# Mutating a minibinder against cobalt-precorrin-8 methylmutase

The target is cobalt-precorrin-8 methylmutase from *Methanothermobacter thermautotrophicus*.

Target sequence: MMGASTGQGYEIARKSREIVRELISEDISSLGPAEVAIVERIVHSTADPEYARITEFSQGFVDEALRSLRSSGGILTDIEMVRAGISHPSRCYIREPAVRELAEKRDITRAAASMEYAASQGFRGIVVIGNAPTALMKVIELTLEGLMDARAVIGVPVGFVGAAESKEALRGTEIPHMITRGPKGGTPVAVAAANALIALSKDKEV

Starting binder: MSLTPAEIAERVAHFGALLKNPEFRRLYEKAYDEGIAIQNAEQYIDYIERELAGDPALATRFMRLVRDELGAVDPENRAVFERRLNR

Predicted starting complex, target first:
């Protein structure tokens, strides 16, 4: 997000956005304005223009995410660093003692257990997966079984093992989502995408 | 290069099989806790070798397990693991 507050600072921020837009112009040509805003923020945050090519959105993702934010829907994250970077109240349950106990009881990862725990607490809203493929797989499972009301999913786990597969699994569902193809993702991508949506929800522009 | 639903399911099953292995689970969760982003096979092998440096026999067995599960659906990843196992 380019939050310049002075004339000179604003001009530097504006030129930075123009440089990014030029670099990715062909890759974003088919995207709507809100989707472009998300991709530009990701590319700026990561300094990696490949994200313009690998970021995909399900039809209606932005609309569902904005509707959720505007109707008091929550934001759930799989990793604390993402929660800490989001400019809107959000929850991450990874450090709850009950989550560790649930993970042991179910013989699943703590990240996956944190999603099951959130569902048990009645979570509804946007789910932001910025790290763990196992959390994303659990969100898919819970949502398709009707146990979690995931209104939209930012599915950008990172890693060589499991990340691409979990994102392909999400892509194959009717759950409103965005993903980044392949192993790329992580905290900076998740935070950028979430904060772009939060900003859009406040401005009534797309 | 979109995967079919069957290909996605097969890849997910291999990931699930790895998660049943206690050492894989431990290293997966450790990478999560430490914020380590491992984006390719070479980086993953480096991670395995670093984390299991004190037990080379275990490191070798673990690399073979991962090679076999991931290589079942991705010949390029299999080749990277085989090259490193044959050093």
């Amino acid at each position: 997000m380019m939050g310049a507050s002075t004339g000179q600072g604003y001009e530097i921020a504006r030129k930075s956005r123009e440089i990014v837009r030029e670099l990715i112009s062909e890759d974003i040509s088919s995207l709507g304005p809100a989707e472009v805003a998300i991709v530009e923020r990701i590319v700026h945050s990561t300094a990696d223009p490949e994200y313009a090519r690998i970021t995909e959105f399900s039809q209606g993702f932005v609309d569902e995410a904005l509707r959720s934010l505007r109707s008091s829907g929550g934001i759930l994250t799989d990793i604390e660093m993402v929660r800490a970077g989001i400019s809107h109240p959000s929850r991450c349950y990874i450090r709850e003692p009950a989550v560790r106990e649930l993970a042991e009881k179910r013989d699943i990862t703590r990240a996956a257990a944190s999603m099951e725990y959130a569902a048990s607490q009645g979570f509804r809203g946007i789910v932001v997966i910025g790290n763990a493929p196992t959390a994303l797989m659990k969100v898919i499972e819970l949502t398709l079984e009707g146990l979690m009301d995931a209104r939209a999913v930012i599915g950008v786990p990172v890693g060589f093992v499991g990340a691409a597969e979990s994102k392909e699994a999400l892509r194959g569902t009717e759950i409103p989502h965005m993903i980044t193809r392949g192993p790329k993702g992580g905290t900076p991508v998740a935070v950028a995408a979430a904060n772009a949506l939060i900003a859009l929800s406040k401005d009534k522009e797309v | 290069m979109s995967l079919t639903p069957a290909e996605i399911a097969e890849r997910v099953a291999h990931f699930g099989a790895l998660l049943k292995n206690p050492e894989f689970r431990r290293l997966y969760e450790k990478a999560y806790d430490e914020g380590i982003a491992i984006q390719n096979a070479e980086q993953y092998i480096d991670y395995i070798e670093r984390e299991l440096a004190g037990d080379p026999a275990l490191a070798t067995r673990f690399m073979r397990l991962v090679r076999d599960e991931l290589g079942a659906v991705d010949p390029e990843n299999r080749a990277v693991f085989e090259r490193r196992l044959n050093r």

No binder here has been made or tested; all structures and binding effects are computed predictions.

## Phenylalanine 15 to leucine, asparagine 40 to threonine

Would these mutations loosen the starting binder's grip?

Result: No, binding should hold steady. In helix 1, Phe15 rests against the target's Pro133, Thr134, Val161 and Gly162, while leucine only grazes the last two, so broad coverage seems dispensable. Loop residue 40 skims the target's Phe160 either way. Neither mutation is kept.

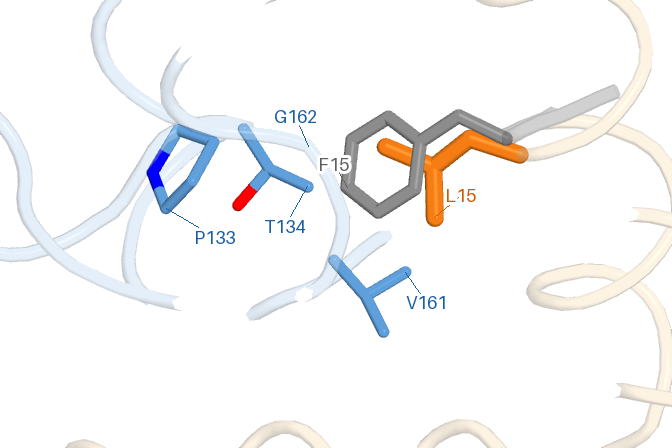
Phenylalanine 15 (gray) to leucine (orange), with target Pro133, Thr134, Val161 and Gly162 in blue. Dashes in these pictures mark polar contacts in a single prediction; a bond that most other predictions lack is treated as absent in the text.

## Leucine 18 to phenylalanine

Which binds more tightly, this mutant or the starting design?

Result: Probably the starting design, by prediction, so it stays. Leu18 in helix 1 brushes the target's Val161, whereas the larger ring finds no lasting contact.

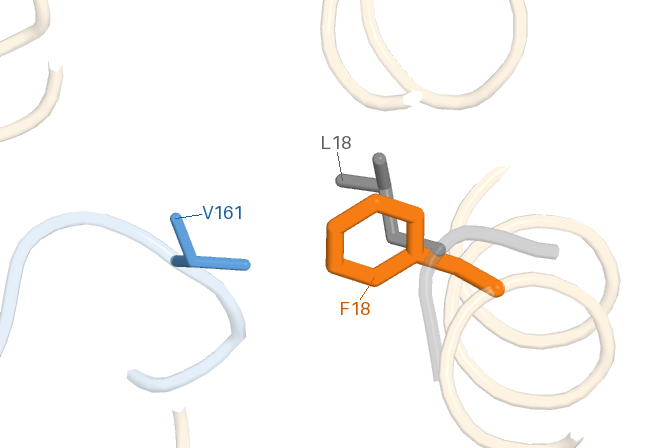
Leucine 18 to phenylalanine, with target Val161.

## Tyrosine 32 to histidine

True or false: this mutation costs some binding.

Result: False; predicted binding is retained. Tyr32 in helix 2 hydrogen-bonds to the target's Asp78 backbone and touches its Ile79, Ile94, Asn131 and Ala132. Histidine instead hydrogen-bonds to Asn131 and meets Pro133, apparently an even trade. Tyrosine stays.

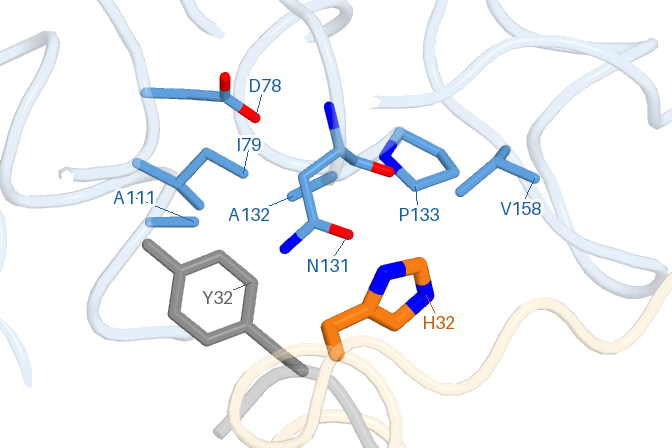
Tyrosine 32 to histidine, with target Asp78, Ile79, Asn131 and Pro133.

## Asparagine 77 to aspartate

This mutant and the starting design bind about equally: true or false?

Result: False; the mutant is predicted to bind worse and is dropped. Both side chains reach from helix 5 to the target's Phe160. Their shapes are similar, so the cost may come from placing a negative charge against a nonpolar ring.

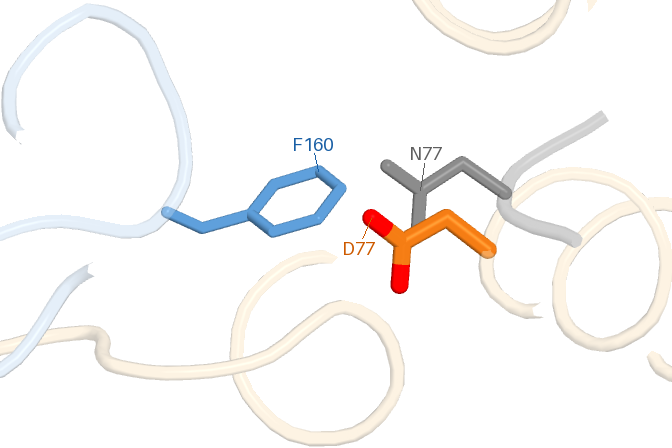
Asparagine 77 to aspartate, with target Phe160.

## Isoleucine 8 to threonine, asparagine 40 to threonine

Is binding preserved, improved or reduced?

Result: Improved, in the prediction, making this the best design so far. Residue 8 in helix 1 still lies against the target's Glu168 and Ala169, and residue 40 still skims its Phe160. A small polar group may suit the glutamate better than isoleucine does, but neither mutation is tried alone.

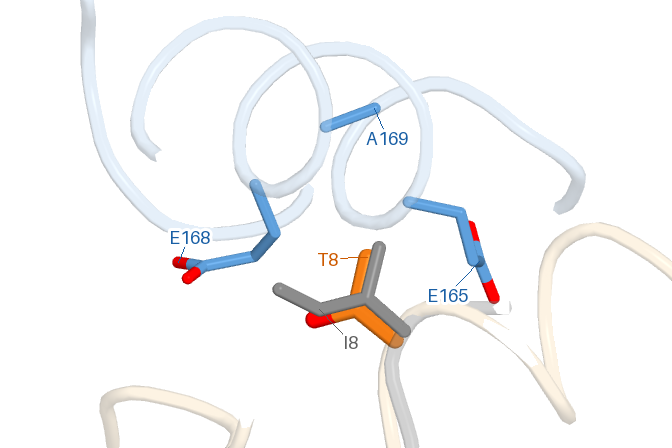
Isoleucine 8 to threonine, with target Glu165, Glu168 and Ala169.

## Leucine 3 to alanine, threonine 40 to asparagine, alanine 41 to proline

Would this trio hurt the binder's hold?

Result: No, binding is expected to stay level. Shortening loop residue 3 nearly removes its contact with the target's Glu168. Pro41 in helix 3 meets the target's Phe160 as alanine does, and residue 40 remains marginal. None is carried forward.

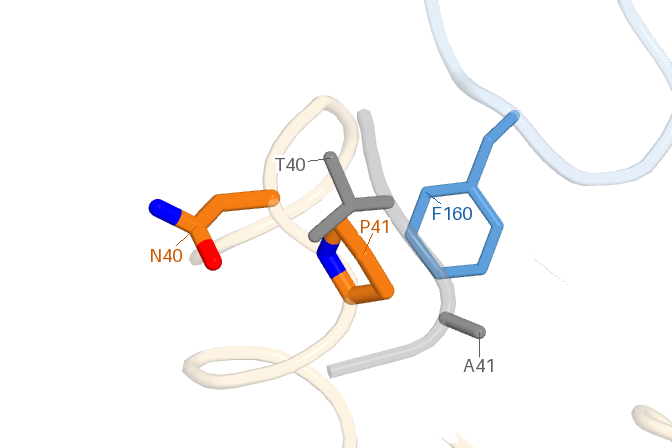
Alanine 41 to proline and threonine 40 to asparagine, with target Phe160.

## Tyrosine 44 to tryptophan

Which binds more tightly, this mutant or the best design so far?

Result: The mutant, by a slight predicted margin, and it is kept. Here Tyr44 in helix 3 touches only the target's Phe160. The larger indole also reaches Val161, which may explain the edge.

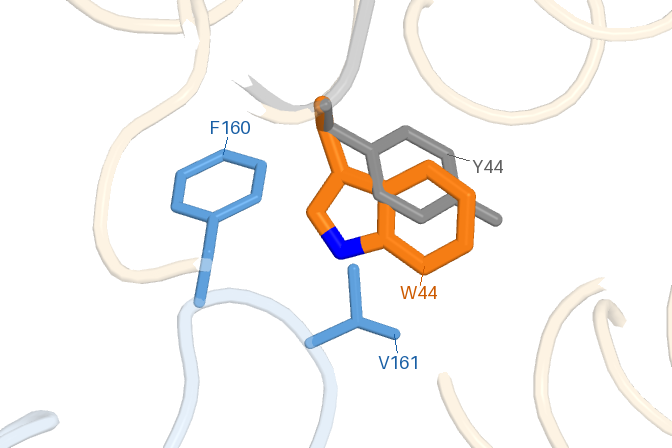
Tyrosine 44 to tryptophan, with target Phe160 and Val161.

## Leucine 3 to tryptophan, glutamine 39 to threonine

True or false: this pair sacrifices some binding.

Result: False; modelled binding improves, and both are kept. Leu3 meets only the target's Glu168, while tryptophan spreads across Ala164, Glu165 and Glu168. Loop residue 39 moves from the target's Val158 to its Pro183. A broad ring covering more of a helix could help, though either mutation may be responsible.

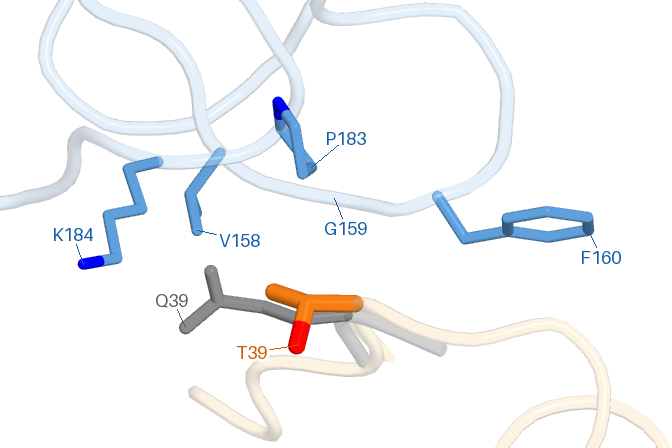
Glutamine 39 to threonine, with target Val158, Phe160 and Pro183.

## Tyrosine 28 to valine

This mutant roughly matches the best design so far: true or false?

Result: False; computed binding is worse, so tyrosine stays. From helix 2, Tyr28 leans on the target's Val161 and hydrogen-bonds to its backbone. Valine holds no stable contact, presumably because it lacks both the reach and the hydroxyl.

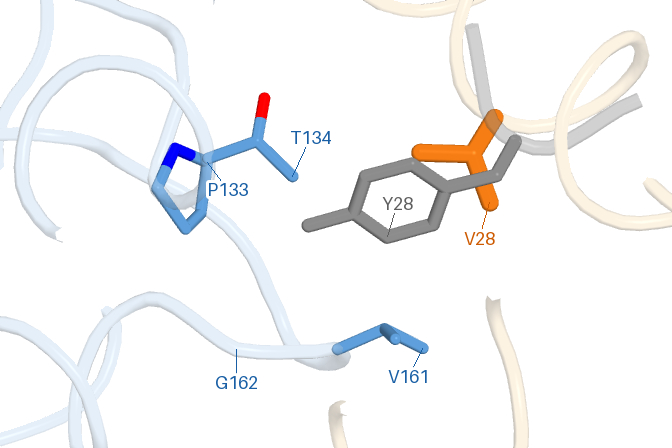
Tyrosine 28 to valine, with target Pro133, Thr134, Val161 and Gly162.

## Threonine 8 to arginine, phenylalanine 15 to lysine

Does this pair preserve, improve or reduce binding?

Result: It greatly reduces predicted binding and is dropped. Arg8 keeps threonine's partners. Lys15 leaves the target's Pro133, Thr134 and Gly162, gaining a salt bridge to Glu165 and a hydrogen bond to the Phe160 backbone. The binder's Glu29 also loses its salt bridge to target Arg110. Charge on a largely nonpolar patch or bulk at position 8 could be the cause; a new salt bridge guarantees nothing.

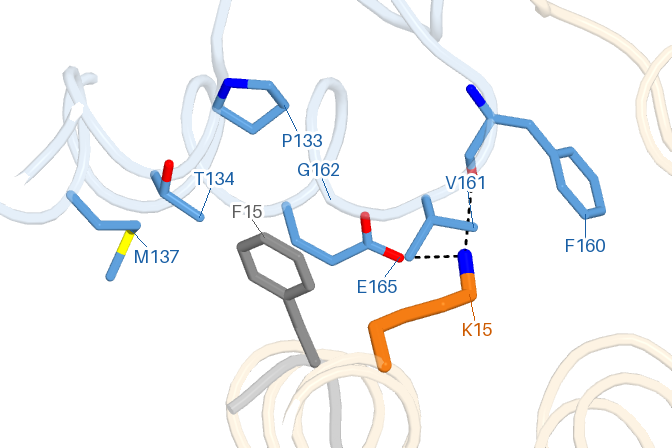
Phenylalanine 15 to lysine, with target Pro133, Phe160, Val161 and Glu165.

## Arginine 25 to glutamine, isoleucine 38 to threonine

Would these mutations weaken binding?

Result: No, it should hold steady. In helix 2, residue 25 exchanges a salt bridge with the target's Asp107 for a hydrogen bond to that residue's backbone. Loop residue 38 bonds to the target's Phe160 backbone to backbone, which threonine does too. Neither is kept.

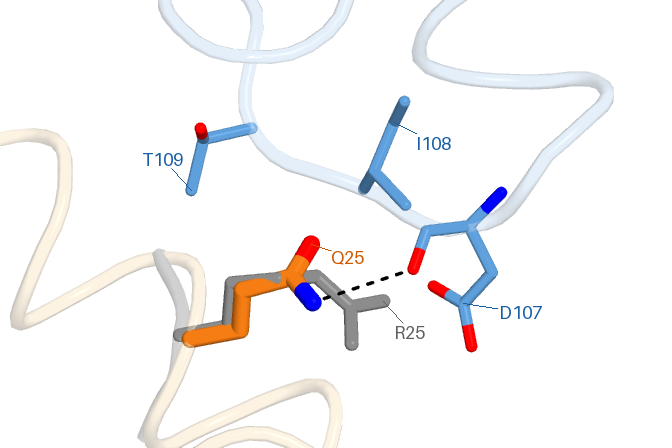
Arginine 25 to glutamine, with target Asp107, Ile108 and Thr109.

## Glutamate 29 to leucine

Which holds the target better, this mutant or the best design so far?

Result: The best design so far is predicted to, and it stays. Glu29 in helix 2 forms a salt bridge with the target's Arg110 and a hydrogen bond to its backbone. Leucine still touches neighbouring Thr109 but can make neither polar link, a likely reason for the loss.

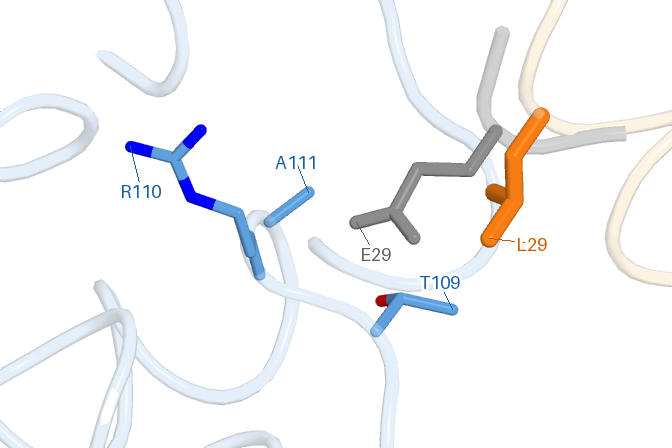
Glutamate 29 to leucine, with target Thr109, Arg110 and Ala111.

## Proline 22 to arginine, leucine 27 to phenylalanine, tryptophan 44 to tyrosine

True or false: these mutations cost binding.

Result: False; predicted binding rises, and all three are carried forward. In helix 2, Arg22 forms a salt bridge with the target's Asp107 where proline has no partner, while residue 27 has no lasting target contact in either form. Tyr44 keeps tryptophan's partners. The bridge is tempting to credit, but this mutant cannot separate the three.

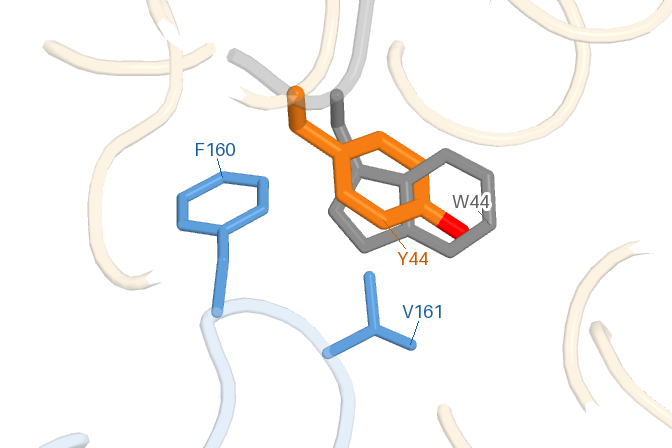
Tryptophan 44 to tyrosine, with target Phe160 and Val161.

## Tyrosine 44 to tryptophan, alongside Arg22 and Phe27

This mutant and the best design so far bind about equally: true or false?

Result: True, as modelled, so Tyr44 stays. Both rings now reach the target's Phe160 and Val161, which may be why tryptophan's earlier edge disappears.

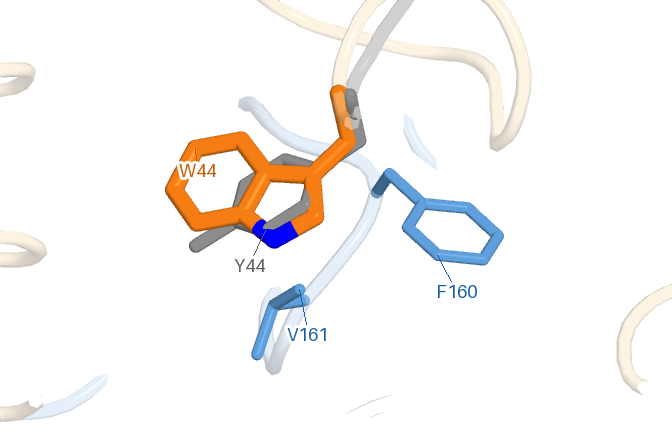
Tyrosine 44 to tryptophan, with target Phe160 and Val161.

## Tyrosine 44 to leucine

Is binding preserved, improved or reduced without the ring?

Result: Preserved, by prediction. Leucine loses the target's Val161 but still meets Phe160, suggesting that a smaller hydrophobic group suffices. The best design so far is unchanged.

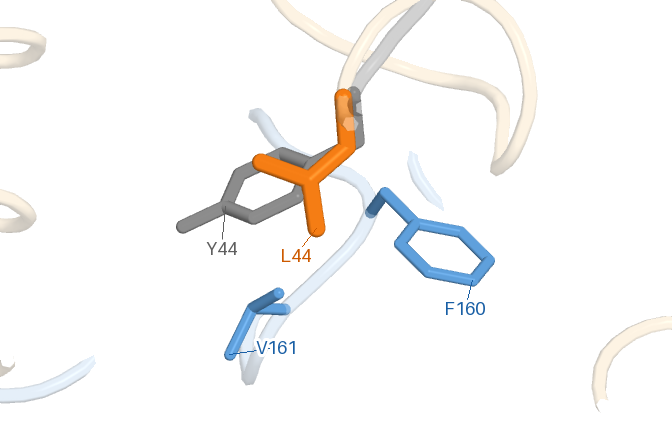
Tyrosine 44 to leucine, with target Phe160 and Val161.

## Phenylalanine 15 to serine

Would serine here hurt the binder's grip?

Result: No, binding is expected to hold. Serine gives up the ring's contacts and only brushes the target's Gly162 and Glu165. The contacts do not explain why this costs so little. Phe15 stays.

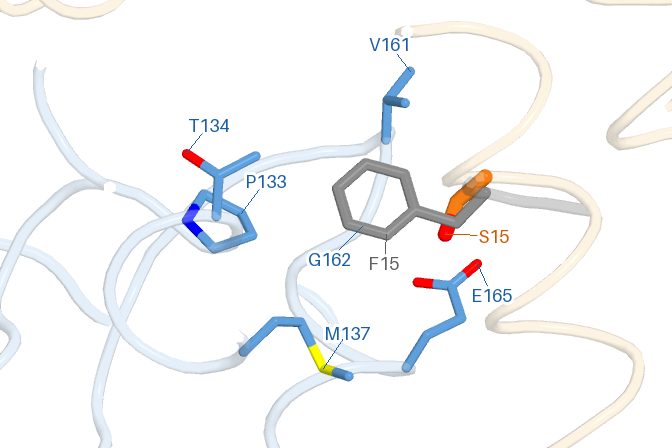
Phenylalanine 15 to serine, with target Pro133, Val161, Gly162 and Glu165.

## Tryptophan 3 to lysine, valine 12 to tyrosine, leucine 19 to asparagine

Which binds more tightly, this mutant or the best design so far?

Result: The best design so far, by a wide predicted margin, so it stays. Lys3 loses tryptophan's hold on the target's Ala164, Glu165 and Glu168. In helix 1, Tyr12 meets the target's Met137 and Glu165 as valine does, and residue 19 remains peripheral near its Thr134. Lost coverage at 3 or crowding at 12 is plausible, but neither is isolated.

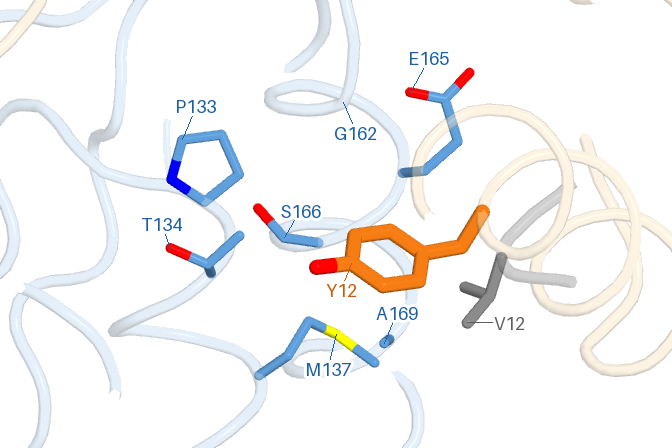
Valine 12 to tyrosine, with target Met137, Glu165 and Ala169.

## Phenylalanine 15 to leucine, arginine 22 to proline

True or false: this pair gives up some binding.

Result: False; computed binding is retained, though neither mutation is adopted. Leu15 keeps only the target's Val161 and Gly162, and Pro22 forfeits the bridge to its Asp107. That bridge thus seems dispensable, perhaps because the binder's Arg25 pairs with the same aspartate.

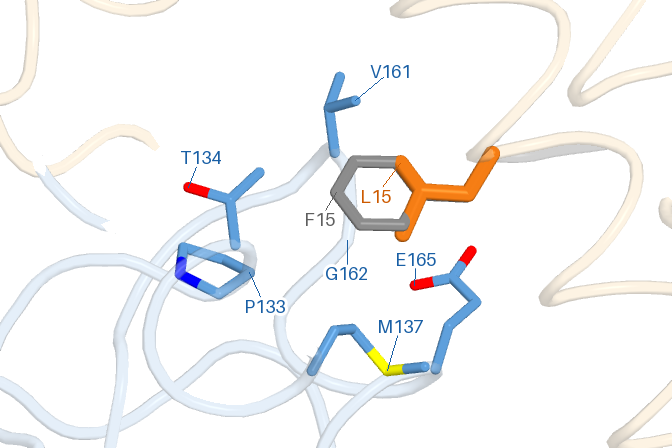
Phenylalanine 15 to leucine, with target Pro133, Thr134, Val161 and Gly162.

## Threonine 8 to tyrosine, arginine 25 to serine

This mutant binds about as well as the best design so far: true or false?

Result: False; it is predicted to bind far worse and is dropped. Tyr8 hydrogen-bonds to the target's Glu168 but leaves Ala169, and Ser25 loses the target's Asp107 and Thr109. The whole binder shifts, and its Trp3 loses contacts. Bulk at 8, lost reach at 25, or both may be responsible.

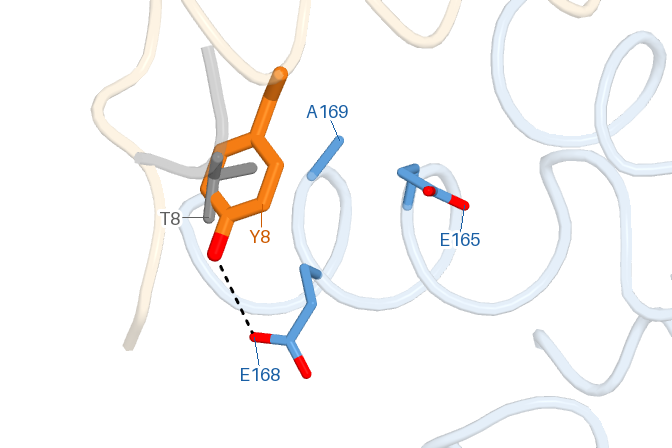
Threonine 8 to tyrosine, with target Glu165, Glu168 and Ala169.

## What this target wants from a binder

The best design overall comes from the mutant that introduces Arg22 and Phe27 and restores Tyr44. It also carries Trp3, Thr8, Thr39 and Thr40, and is predicted to bind far better than the start, with a confidently modelled interface.

Final binder: MSWTPAETAERVAHFGALLKNREFRRFYEKAYDEGIAITTAEQYIDYIERELAGDPALATRFMRLVRDELGAVDPENRAVFERRLNR

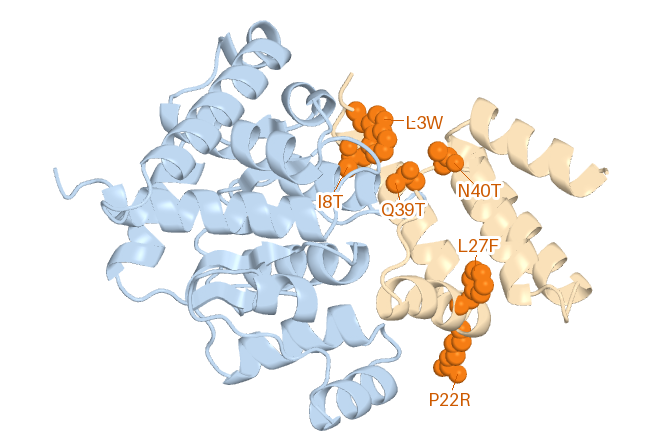
The final complex, with the target pale blue, the binder pale orange and side chains that differ from the start as orange spheres.

Around the target's Phe160 and Val161, the predictions favor uncharged binder residues: tyrosine over valine at 28, asparagine over aspartate at 77, and tyrosine, tryptophan or leucine at 44. Residue 38 supplies a backbone hydrogen bond with either isoleucine or threonine. Near the target's Asn131, binder position 32 accepts tyrosine or histidine.

Along the target's Asp107 to Arg110 loop, they favor polar partners: glutamate at binder position 29 and apparently a long side chain, arginine or glutamine, at 25. Against the target helix bearing Glu165 and Glu168, they favor designs with a broad ring at 3 and small residues at 8 and 12, although that evidence comes from combined mutations.

The predictions argue against removing the polar links at 28 and 29 or adding negative charge at 77, and less certainly against bulk at 8 or 12 and lysine at 3 or 15. Position 15 tolerates both leucine and serine, so a residue's many contacts need not make it essential.